Target, a peptidyl-prolyl cis-trans isomerase: MADTPETLTLTLDGGDVTIKFRPDLAPKHVERIAELANEGFYDGVPFHRVIPGFMAQGGDGGRGDGTGGSSKPNLKAEFSAEPHVRGVCSMARTNQPDTANSQFFIVFDDARFLDKQYTVWGEVTDGMDLIDALPKGEPPRAPGKIVKARAA

Starting binder, a nanobody (VHH): EVQLLESGGGLVQPGGSLRLSCAASGFTDSNILLSWVRQAPGKGPEWVSGIVYPNGKTYYADSVKGRFTISRDNSKNTLYLQMNSLRAEDTAVYYCAKRDYPSIYEYDDYRGQGTLVTVSS

Predicted complex (target, then binder):
């Protein structure tokens, strides 16, 4: 039986954001995100880097400064030809490809220059307006936070 | 080695203009965000504007949109922030910053010492 979760629900102050996992593109990243979500790792974690018209980044483990990650090993890249367009969920990393850990970003508008260089693991299917409404900044003065993240 | 050095700050009256410069070198124009961030006395940092590479697309915080213009000259050594219609609330130390984009590194691994802009009558 494939126990790979199908969706990630991010509960924000204004409601739920539903993300469809793409294990066809990035099976190890989907596994990591689902594991961290269901362990409560993302609960209370802010979107610490939100650039208007570009993307919202979060998942650093609650520090809110972009330096955080999980204690789990870094992931090897799972690059694909999936385009970075609005609603795409992709994995943050350093300038080295095999350094993704827990941080991710959600694309606001076409960012095709990221294609084949960042691992796409999901897509928003409901609640993108809640992502649009996140406070902006690096960091925002009053960051939006993940109240709860659960994979199912 | 990344080097960032801001200049061009000073005292200006409300409604005035300033052009900030940042000598910025030591990196490639791949997967980076060059930005201006400001910090008013007693407040946290506030992102102002940025250029994303390689596409060169520009972005602005709502508080400055229509008044500020970010640009970079063709030599790629200088980032600019043209600030028009300045207001007292624009008073801050302005920093240019380079970020790998997106990444898990610190926000300000690469920023300069800043340049002070004071807007008062």
């Amino acid at each position: 039986m494939a126990d790979t979760p199908e969706t990630l629900t991010l509960t924000l102050d204004g409601g739920d954001v539903t993300i469809k996992f793409r294990p066809d593109l990035a099976p190890k990243h989907v596994e990591r995100i689902a594991e961290l979500a269901n362990e409560g790792f993302y609960d209370g974690v802010p979107f610490h880097r939100v650039i208007p018209g570009f993307m919202a980044q979060g998942g650093d483990g609650g520090r809110g400064d972009g330096t955080g990650g999980s204690s789990k090993p870094n992931l090897k890249a799972e690059f694909s030809a999936e385009p970075h367009v609005r609603g795409v969920c992709s994995m943050a990393r350093t300038n080295q490809p095999d350094t993704a850990n827990s941080q991710f970003f959600i694309v606001f508008d076409d960012a095709r220059f990221l294609d084949k260089q960042y691992t796409v693991w999901g897509e928003v299917t409901d609640g993108m307006d809640l992502i649009d409404a996140l406070p902006k900044g690096e960091p925002p003065r009053a960051p939006g936070k993940i109240v709860k993240a659960r994979a199912a | 080695e990344v080097q960032l050095l801001e200049s061009g700050g000073g005292l200006v009256q409300p409604g005035g203009s300033l052009r900030l410069s940042c000598a910025a070198s030591g990196f490639t124009d791949s997967n980076i965000l060059l930005s201006w961030v400001r910090q008013a006395p007693g407040k946290g940092p506030e992102w102002v504007s940025g250029i994303v590479y390689p596409n060169g697309k520009t972005y602005y915080a709502d508080s400055v949109k229509g008044r500020f213009t970010i640009s970079r000259d063709n030599s790629k050594n200088t980032l600019y922030l043209q600030m028009n219609s300045l207001r007292a609330e624009d008073t801050a130390v302005y920093y240019c910053a380079k970020r790998d984009y997106p990444s898990i590194y610190e926000y300000d691994d690469y920023r300069g010492q800043g340049t002070l802009v004071t807007v008062s009558s």

The site included a hydrophobic patch formed by target I51, F54, F113 and L114, the loop around A92 and T94, and charged residues such as R49 and E138. The binder's CDR2 and framework W47 lay along the patch, while CDR3 reached from it to the loop. Numbering is sequential along each chain and follows no antibody scheme. All structures and binding outcomes here were computed, and none was measured. Each step mutated the best design so far, called the parent.

The first step changed L to N at position 33 and Y to R at position 107, and predicted affinity came out behind the parent's. Binder L33 had rested on target I51, and binder Y107 on target D65 and P139. The variant could not be placed reliably. Losing that packing may have hurt, but the two effects could not be separated.

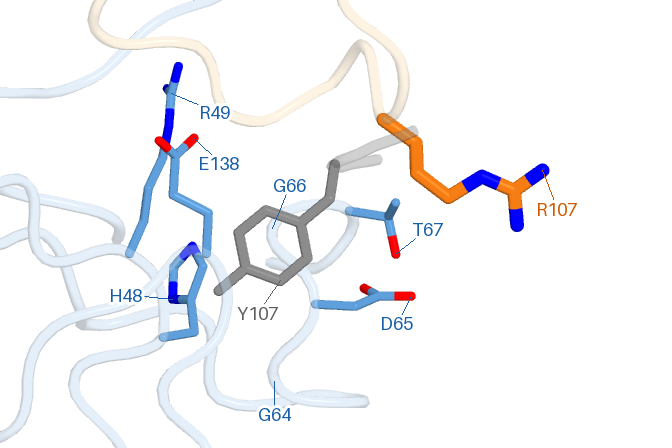
Y to R at position 107 near target R49, D65 and E138, with the old side chain gray, the new one orange and target residues blue. Each close-up shows one of several predicted models, with close polar atoms joined by dashes; the text follows the consensus of the predictions, so the two can differ.

The second step, Y to R at both positions 101 and 105, gave a stronger predicted binder, which became the parent. Binder Y101 had packed against target F54, F113 and L114, whereas R101 made a backbone hydrogen bond to target R49. Position 105 left target T94 to lie on T67 and bond backbone to backbone with G66. The whole pose shifted too, and neither arginine could be credited alone.

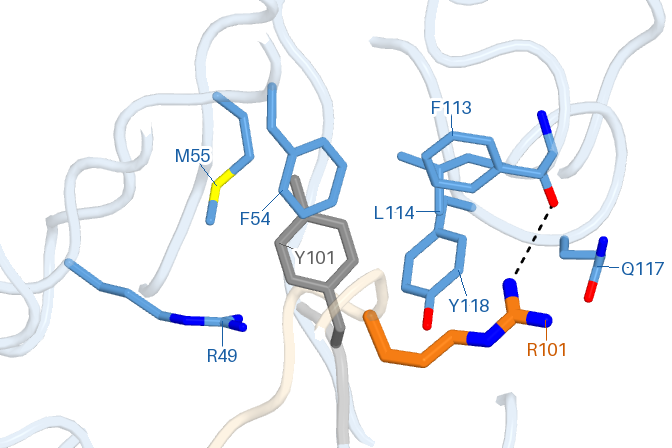
Y to R at position 101, with target R49, F54, F113, L114 and Y118.

For N to V at position 55 with S to G at position 103, the computed result was a gain, and both were carried forward. Binder N55 had no stable contact in the parent, while V55 met target F113, a natural partner for a nonpolar side chain. Position 103 kept its backbone hydrogen bond to target Q57. The pose moved again, bringing binder V52 onto target F113 and breaking the links from binder K57 and Y59 to target D109.

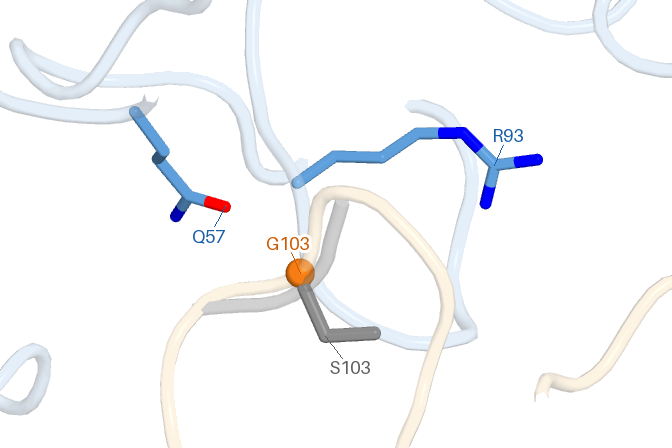
S to G at position 103, with target Q57 and R93.

With Y to D at position 59, the binder was predicted to engage the target far less strongly than the parent did. This CDR2 tyrosine had covered target I51, G53 and F54, and no dependable pose emerged without it. A short, charged side chain was probably a poor match for that nonpolar surface.

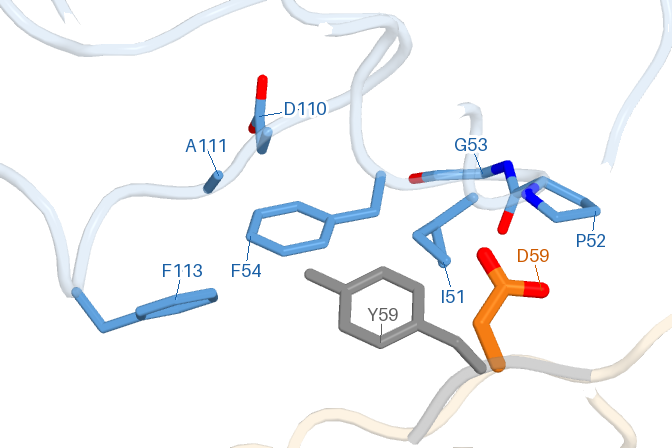
Y to D at position 59, laid onto the parent's pose beside target I51, G53 and F54.

The form with Y to S at position 59 performed far worse than the parent in the prediction. It too lacked a reliable pose. Since serine is neutral, charge alone seemed unlikely to explain the aspartate result, and the loss of the large ring was the simpler reading of both.

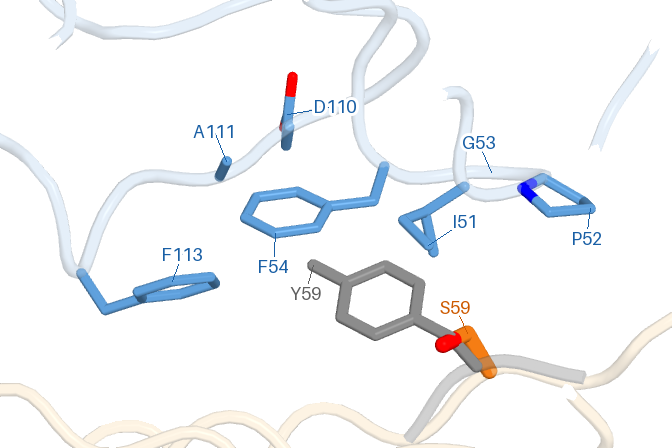
Y to S at position 59, laid onto the parent's pose beside target I51, G53 and F54.

After G to E at position 103, modelled affinity fell behind the parent's, so glycine stayed. The backbone hydrogen bond to target Q57 survived, and the contacts did not explain the drop. A long acidic side chain may have been harder to accommodate where the small serine and glycine had sat.

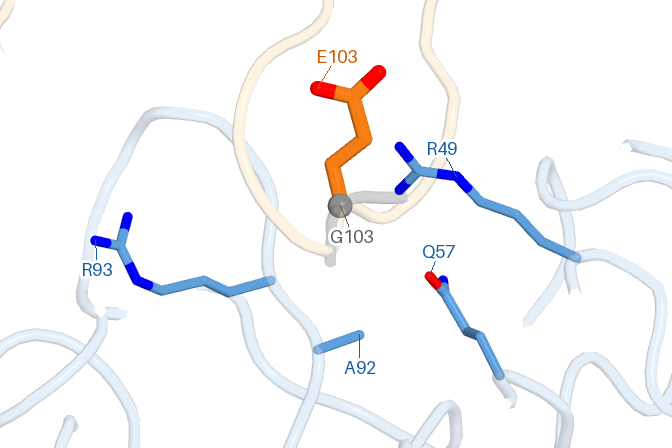
G to E at position 103, with target R49, Q57, A92 and R93.

Pairing Y to E at position 59 with D to E at position 100 produced a far weaker predicted binder. In the parent, Y59 lay on the target's hydrophobic patch and D100 made a backbone hydrogen bond to target R49. The variant had no trustworthy pose. Given the earlier steps, removing the tyrosine could have accounted for the loss, leaving the effect of E100 unknown.

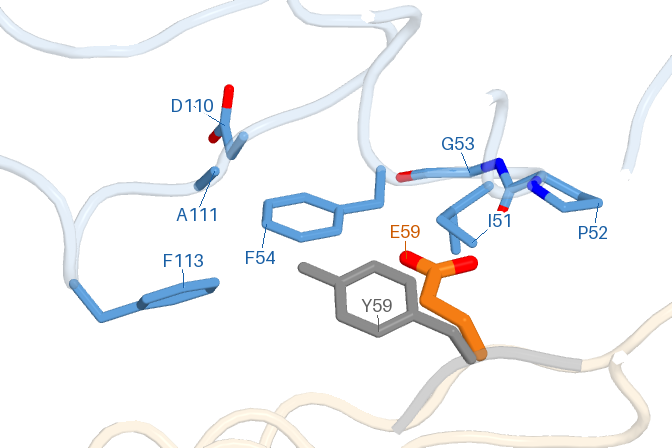
Y to E at position 59, laid onto the parent's pose beside target I51, G53 and F54.

The prediction for R to L at position 101 was a gain, and this variant became the parent. Binder R101 had touched target L114 and Y118 and hydrogen bonded to R49 and Y118, but it also sat close to the like charge of target R93. Leucine packed against target F54, F113 and L114. Trading repulsion for nonpolar contact plausibly helped in this pose.

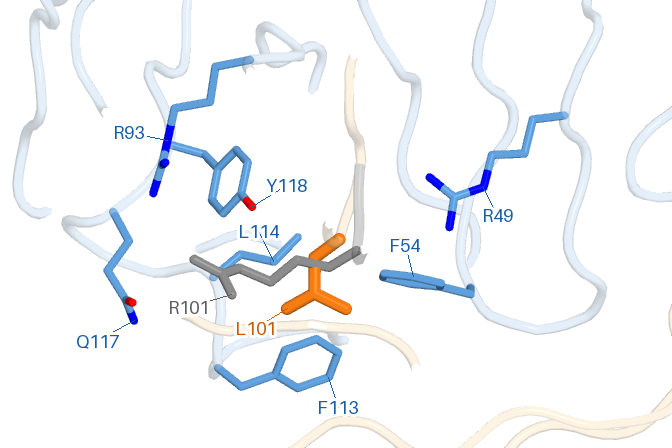
R to L at position 101, with target F54, R93, F113, L114 and Y118.

With N to H at position 31, the binder was expected to engage the target about as strongly as the parent, which was retained. Both versions of this CDR1 residue hydrogen bonded to target Q117. The histidine also leaned against Q117, with no evident benefit.

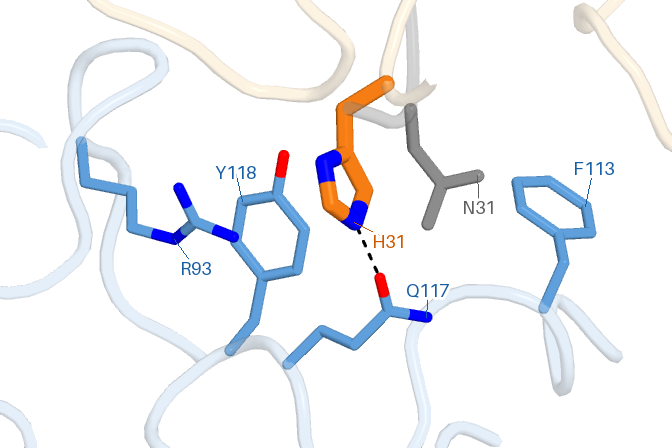
N to H at position 31, with target R93, F113, Q117 and Y118.

The form with Y to L at position 59 fared far worse than the parent in the model. Leucine still reached target I51, G53 and F54 but lost F113. Binder K57 also lost its packing on target F113, and binder W47 its packing on target E138. Hydrophobicity alone was apparently insufficient, and the tyrosine's reach and flat ring may have helped seat its neighbours.

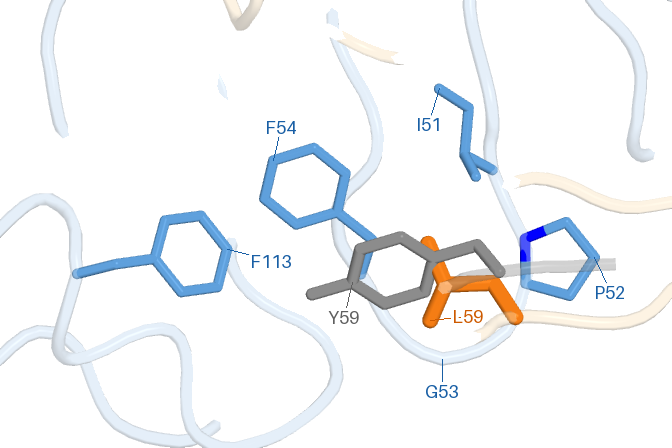
Y to L at position 59, with target I51, G53, F54 and F113.

For R to D at position 99 with I to V at position 104, predicted affinity came out behind the parent's. Binder R99 had formed a salt bridge with target E138. D99 paired with target R49 instead but put a negative charge near E138, which now bridged to binder R105. Binder V104 kept the isoleucine's contacts with target A92, R93 and Q103 and added T94. The charge reversal looked the likelier cause, although it was not tested alone.

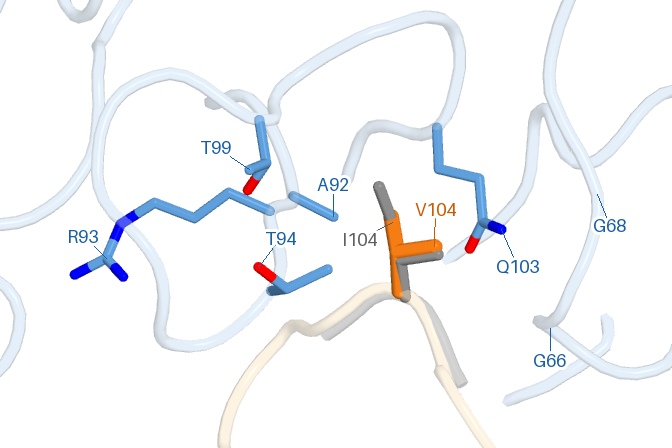
I to V at position 104, with target A92, R93, T94 and Q103.

Changing V to Y at position 52 and K to I at position 57 gave a much weaker predicted binder than the parent. Both original residues had rested on target F113. Binder Y52 kept that contact and added target F54, but binder I57 found no steady partner, and binder L101 came away from target F113 and L114. The added ring may have crowded a patch that was already occupied.

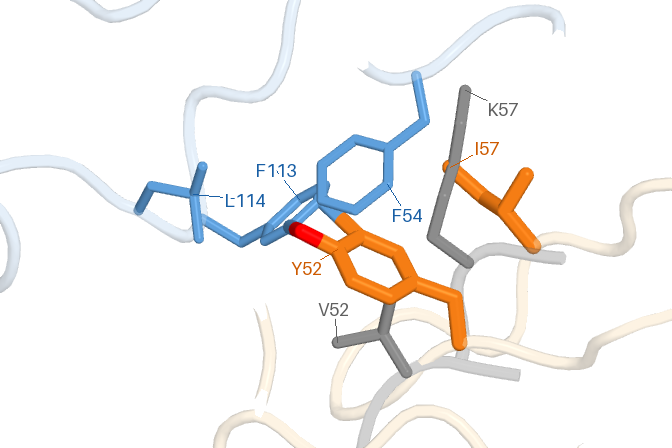
V to Y at position 52 and K to I at position 57, with target F54, F113 and L114.

The computed verdict on R to K at position 99 was essentially no change, and arginine stayed. Lysine preserved both the packing and the salt bridge with target E138. Together with the aspartate variant, this suggested that a positive charge mattered more here than the group carrying it.

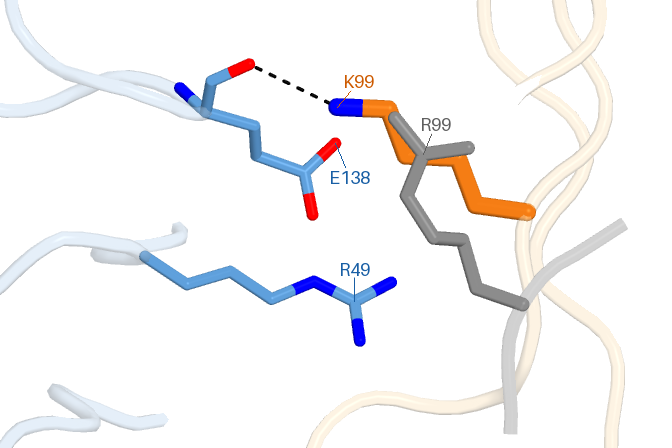
R to K at position 99, with target R49 and E138.

Y to S at position 59 was then tried on the parent carrying L101, and the variant was predicted to engage the target far less strongly. The tyrosine had spanned target I51, G53, F54 and F113, and with serine the binder again could not be placed with confidence. The change in CDR3 had evidently not relieved the dependence on this ring.

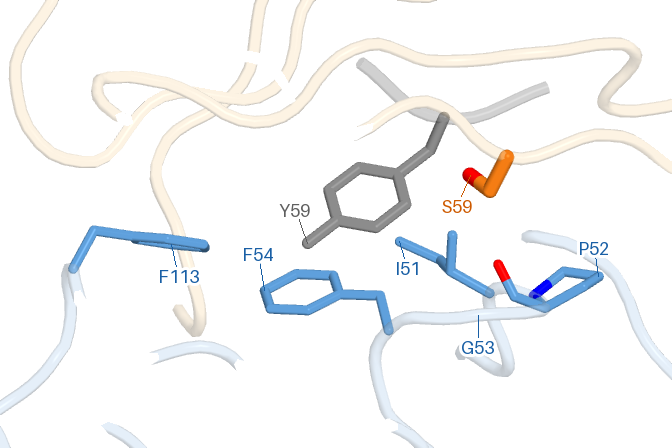
Y to S at position 59, with target I51, G53, F54 and F113.

The form with P to A at position 102 performed better in the prediction and became the parent. Alanine kept the backbone hydrogen bond with target R93 and the packing on F105 and Y118, while giving up the proline's contacts with target F54, M55 and L114. The contacts therefore did not explain the gain. Removing the proline ring may have let CDR3 settle with less strain.

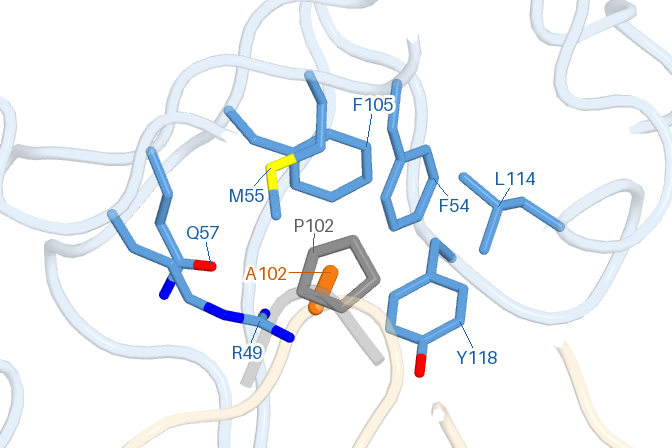
P to A at position 102, with target F54, M55, F105, L114 and Y118.

With D to P at position 29, expected affinity came out about even with the parent's, and the mutation was not kept. Binder D29 had only grazed target N95, and proline made no lasting contact, as might be expected at the rim of an interface.

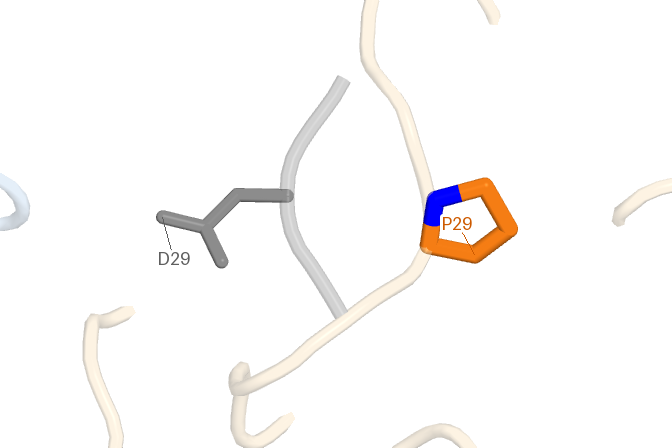
D to P at position 29, with the parent laid onto the new pose and no target residue close enough to draw.

The variant with R to K at position 105 was predicted to be a roughly equivalent binder, so the parent kept its arginine. Both residues lay against target G66 and T67 and bonded backbone to backbone with G66. Exchanging one long basic side chain for another left those contacts intact, which probably explained the tie.

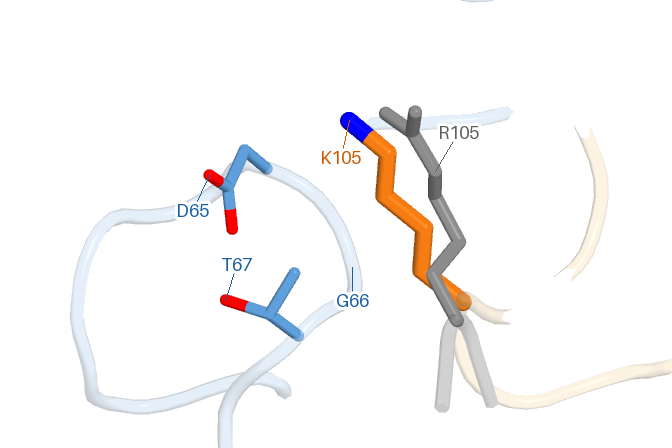
R to K at position 105, with target D65, G66 and T67.

Changing L to Y at position 33, D to L at position 100, L to Y at position 101 and R to T at position 105 gave a computed gain, and all four were kept. Binder L33 had only brushed target R49, whereas Y33 packed against target I51 and E138 and hydrogen bonded to the latter. Positions 100 and 101 kept their backbone bonds to target R49. L100 added packing on target T94 and N95, and Y101 added target Y118 to F113 and L114. Binder T105 retained the arginine's contacts and added hydrogen bonds to the backbone of target D65 and G66. Elsewhere, binder K57 and Y59 left target F113, and binder I104 lost its backbone bond with target R93. No single mutation could be credited.

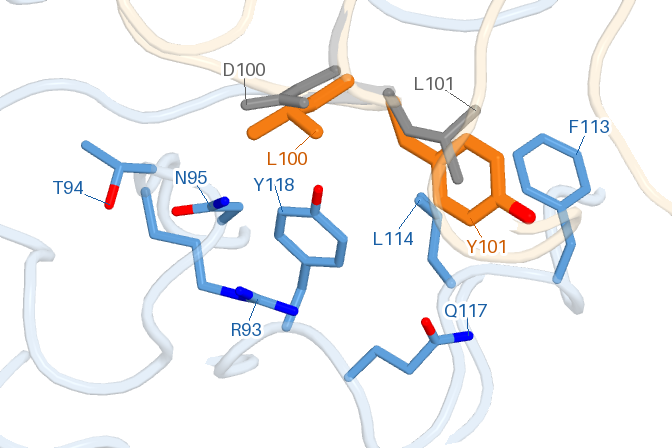
L to Y at position 101 and D to L at position 100, with target T94, N95, F113, L114 and Y118.

That variant was the best design overall: EVQLLESGGGLVQPGGSLRLSCAASGFTDSNIYLSWVRQAPGKGPEWVSGIVYPVGKTYYADSVKGRFTISRDNSKNTLYLQMNSLRAEDTAVYYCAKRLYAGITEYDDYRGQGTLVTVSS

It was predicted to bind far better than the starting nanobody, and its interface was modelled with confidence. It differed from the start by Y33, V55, L100, A102, G103 and T105, while position 101 had returned to tyrosine by way of arginine and leucine.

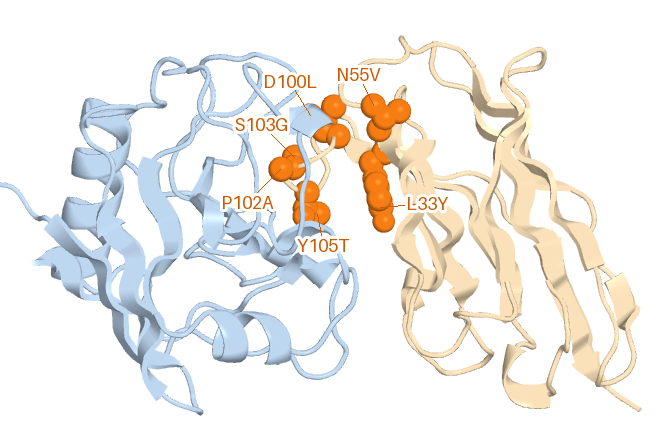
The whole final complex, with the target pale blue, the binder pale orange and the side chains that differ from the start as orange spheres.

Taken together, the predictions favored a binder that covered the target's hydrophobic patch without crowding it. The clearest requirement was binder Y59 over target I51, G53 and F54, since every variant with aspartate, glutamate, serine or leucine there fared far worse. In the best design, binder W47 and Y33 joined it on target I51, small nonpolar side chains at positions 52 and 55 met target F113, and a large, mostly nonpolar one at 101 covered target F113 and L114. Position 99 suited a positive charge, either arginine or lysine, facing target E138.

Along CDR3, the predictions favored small residues at positions 102 and 103, in a stretch whose backbone bonded to target R49, Q57, G66 and R93. Nonpolar side chains at 100 and 104 lay on the loop around target T94, and a short hydroxyl side chain at 105 reached the backbone of target D65 and G66, although the mutations at 33, 100 and 105 had been tested only as a group. Besides replacing Y59, the changes to avoid were glutamate at 103 and three pairings: aspartate at 99 with valine at 104, tyrosine at 52 with isoleucine at 57, and asparagine at 33 with arginine at 107.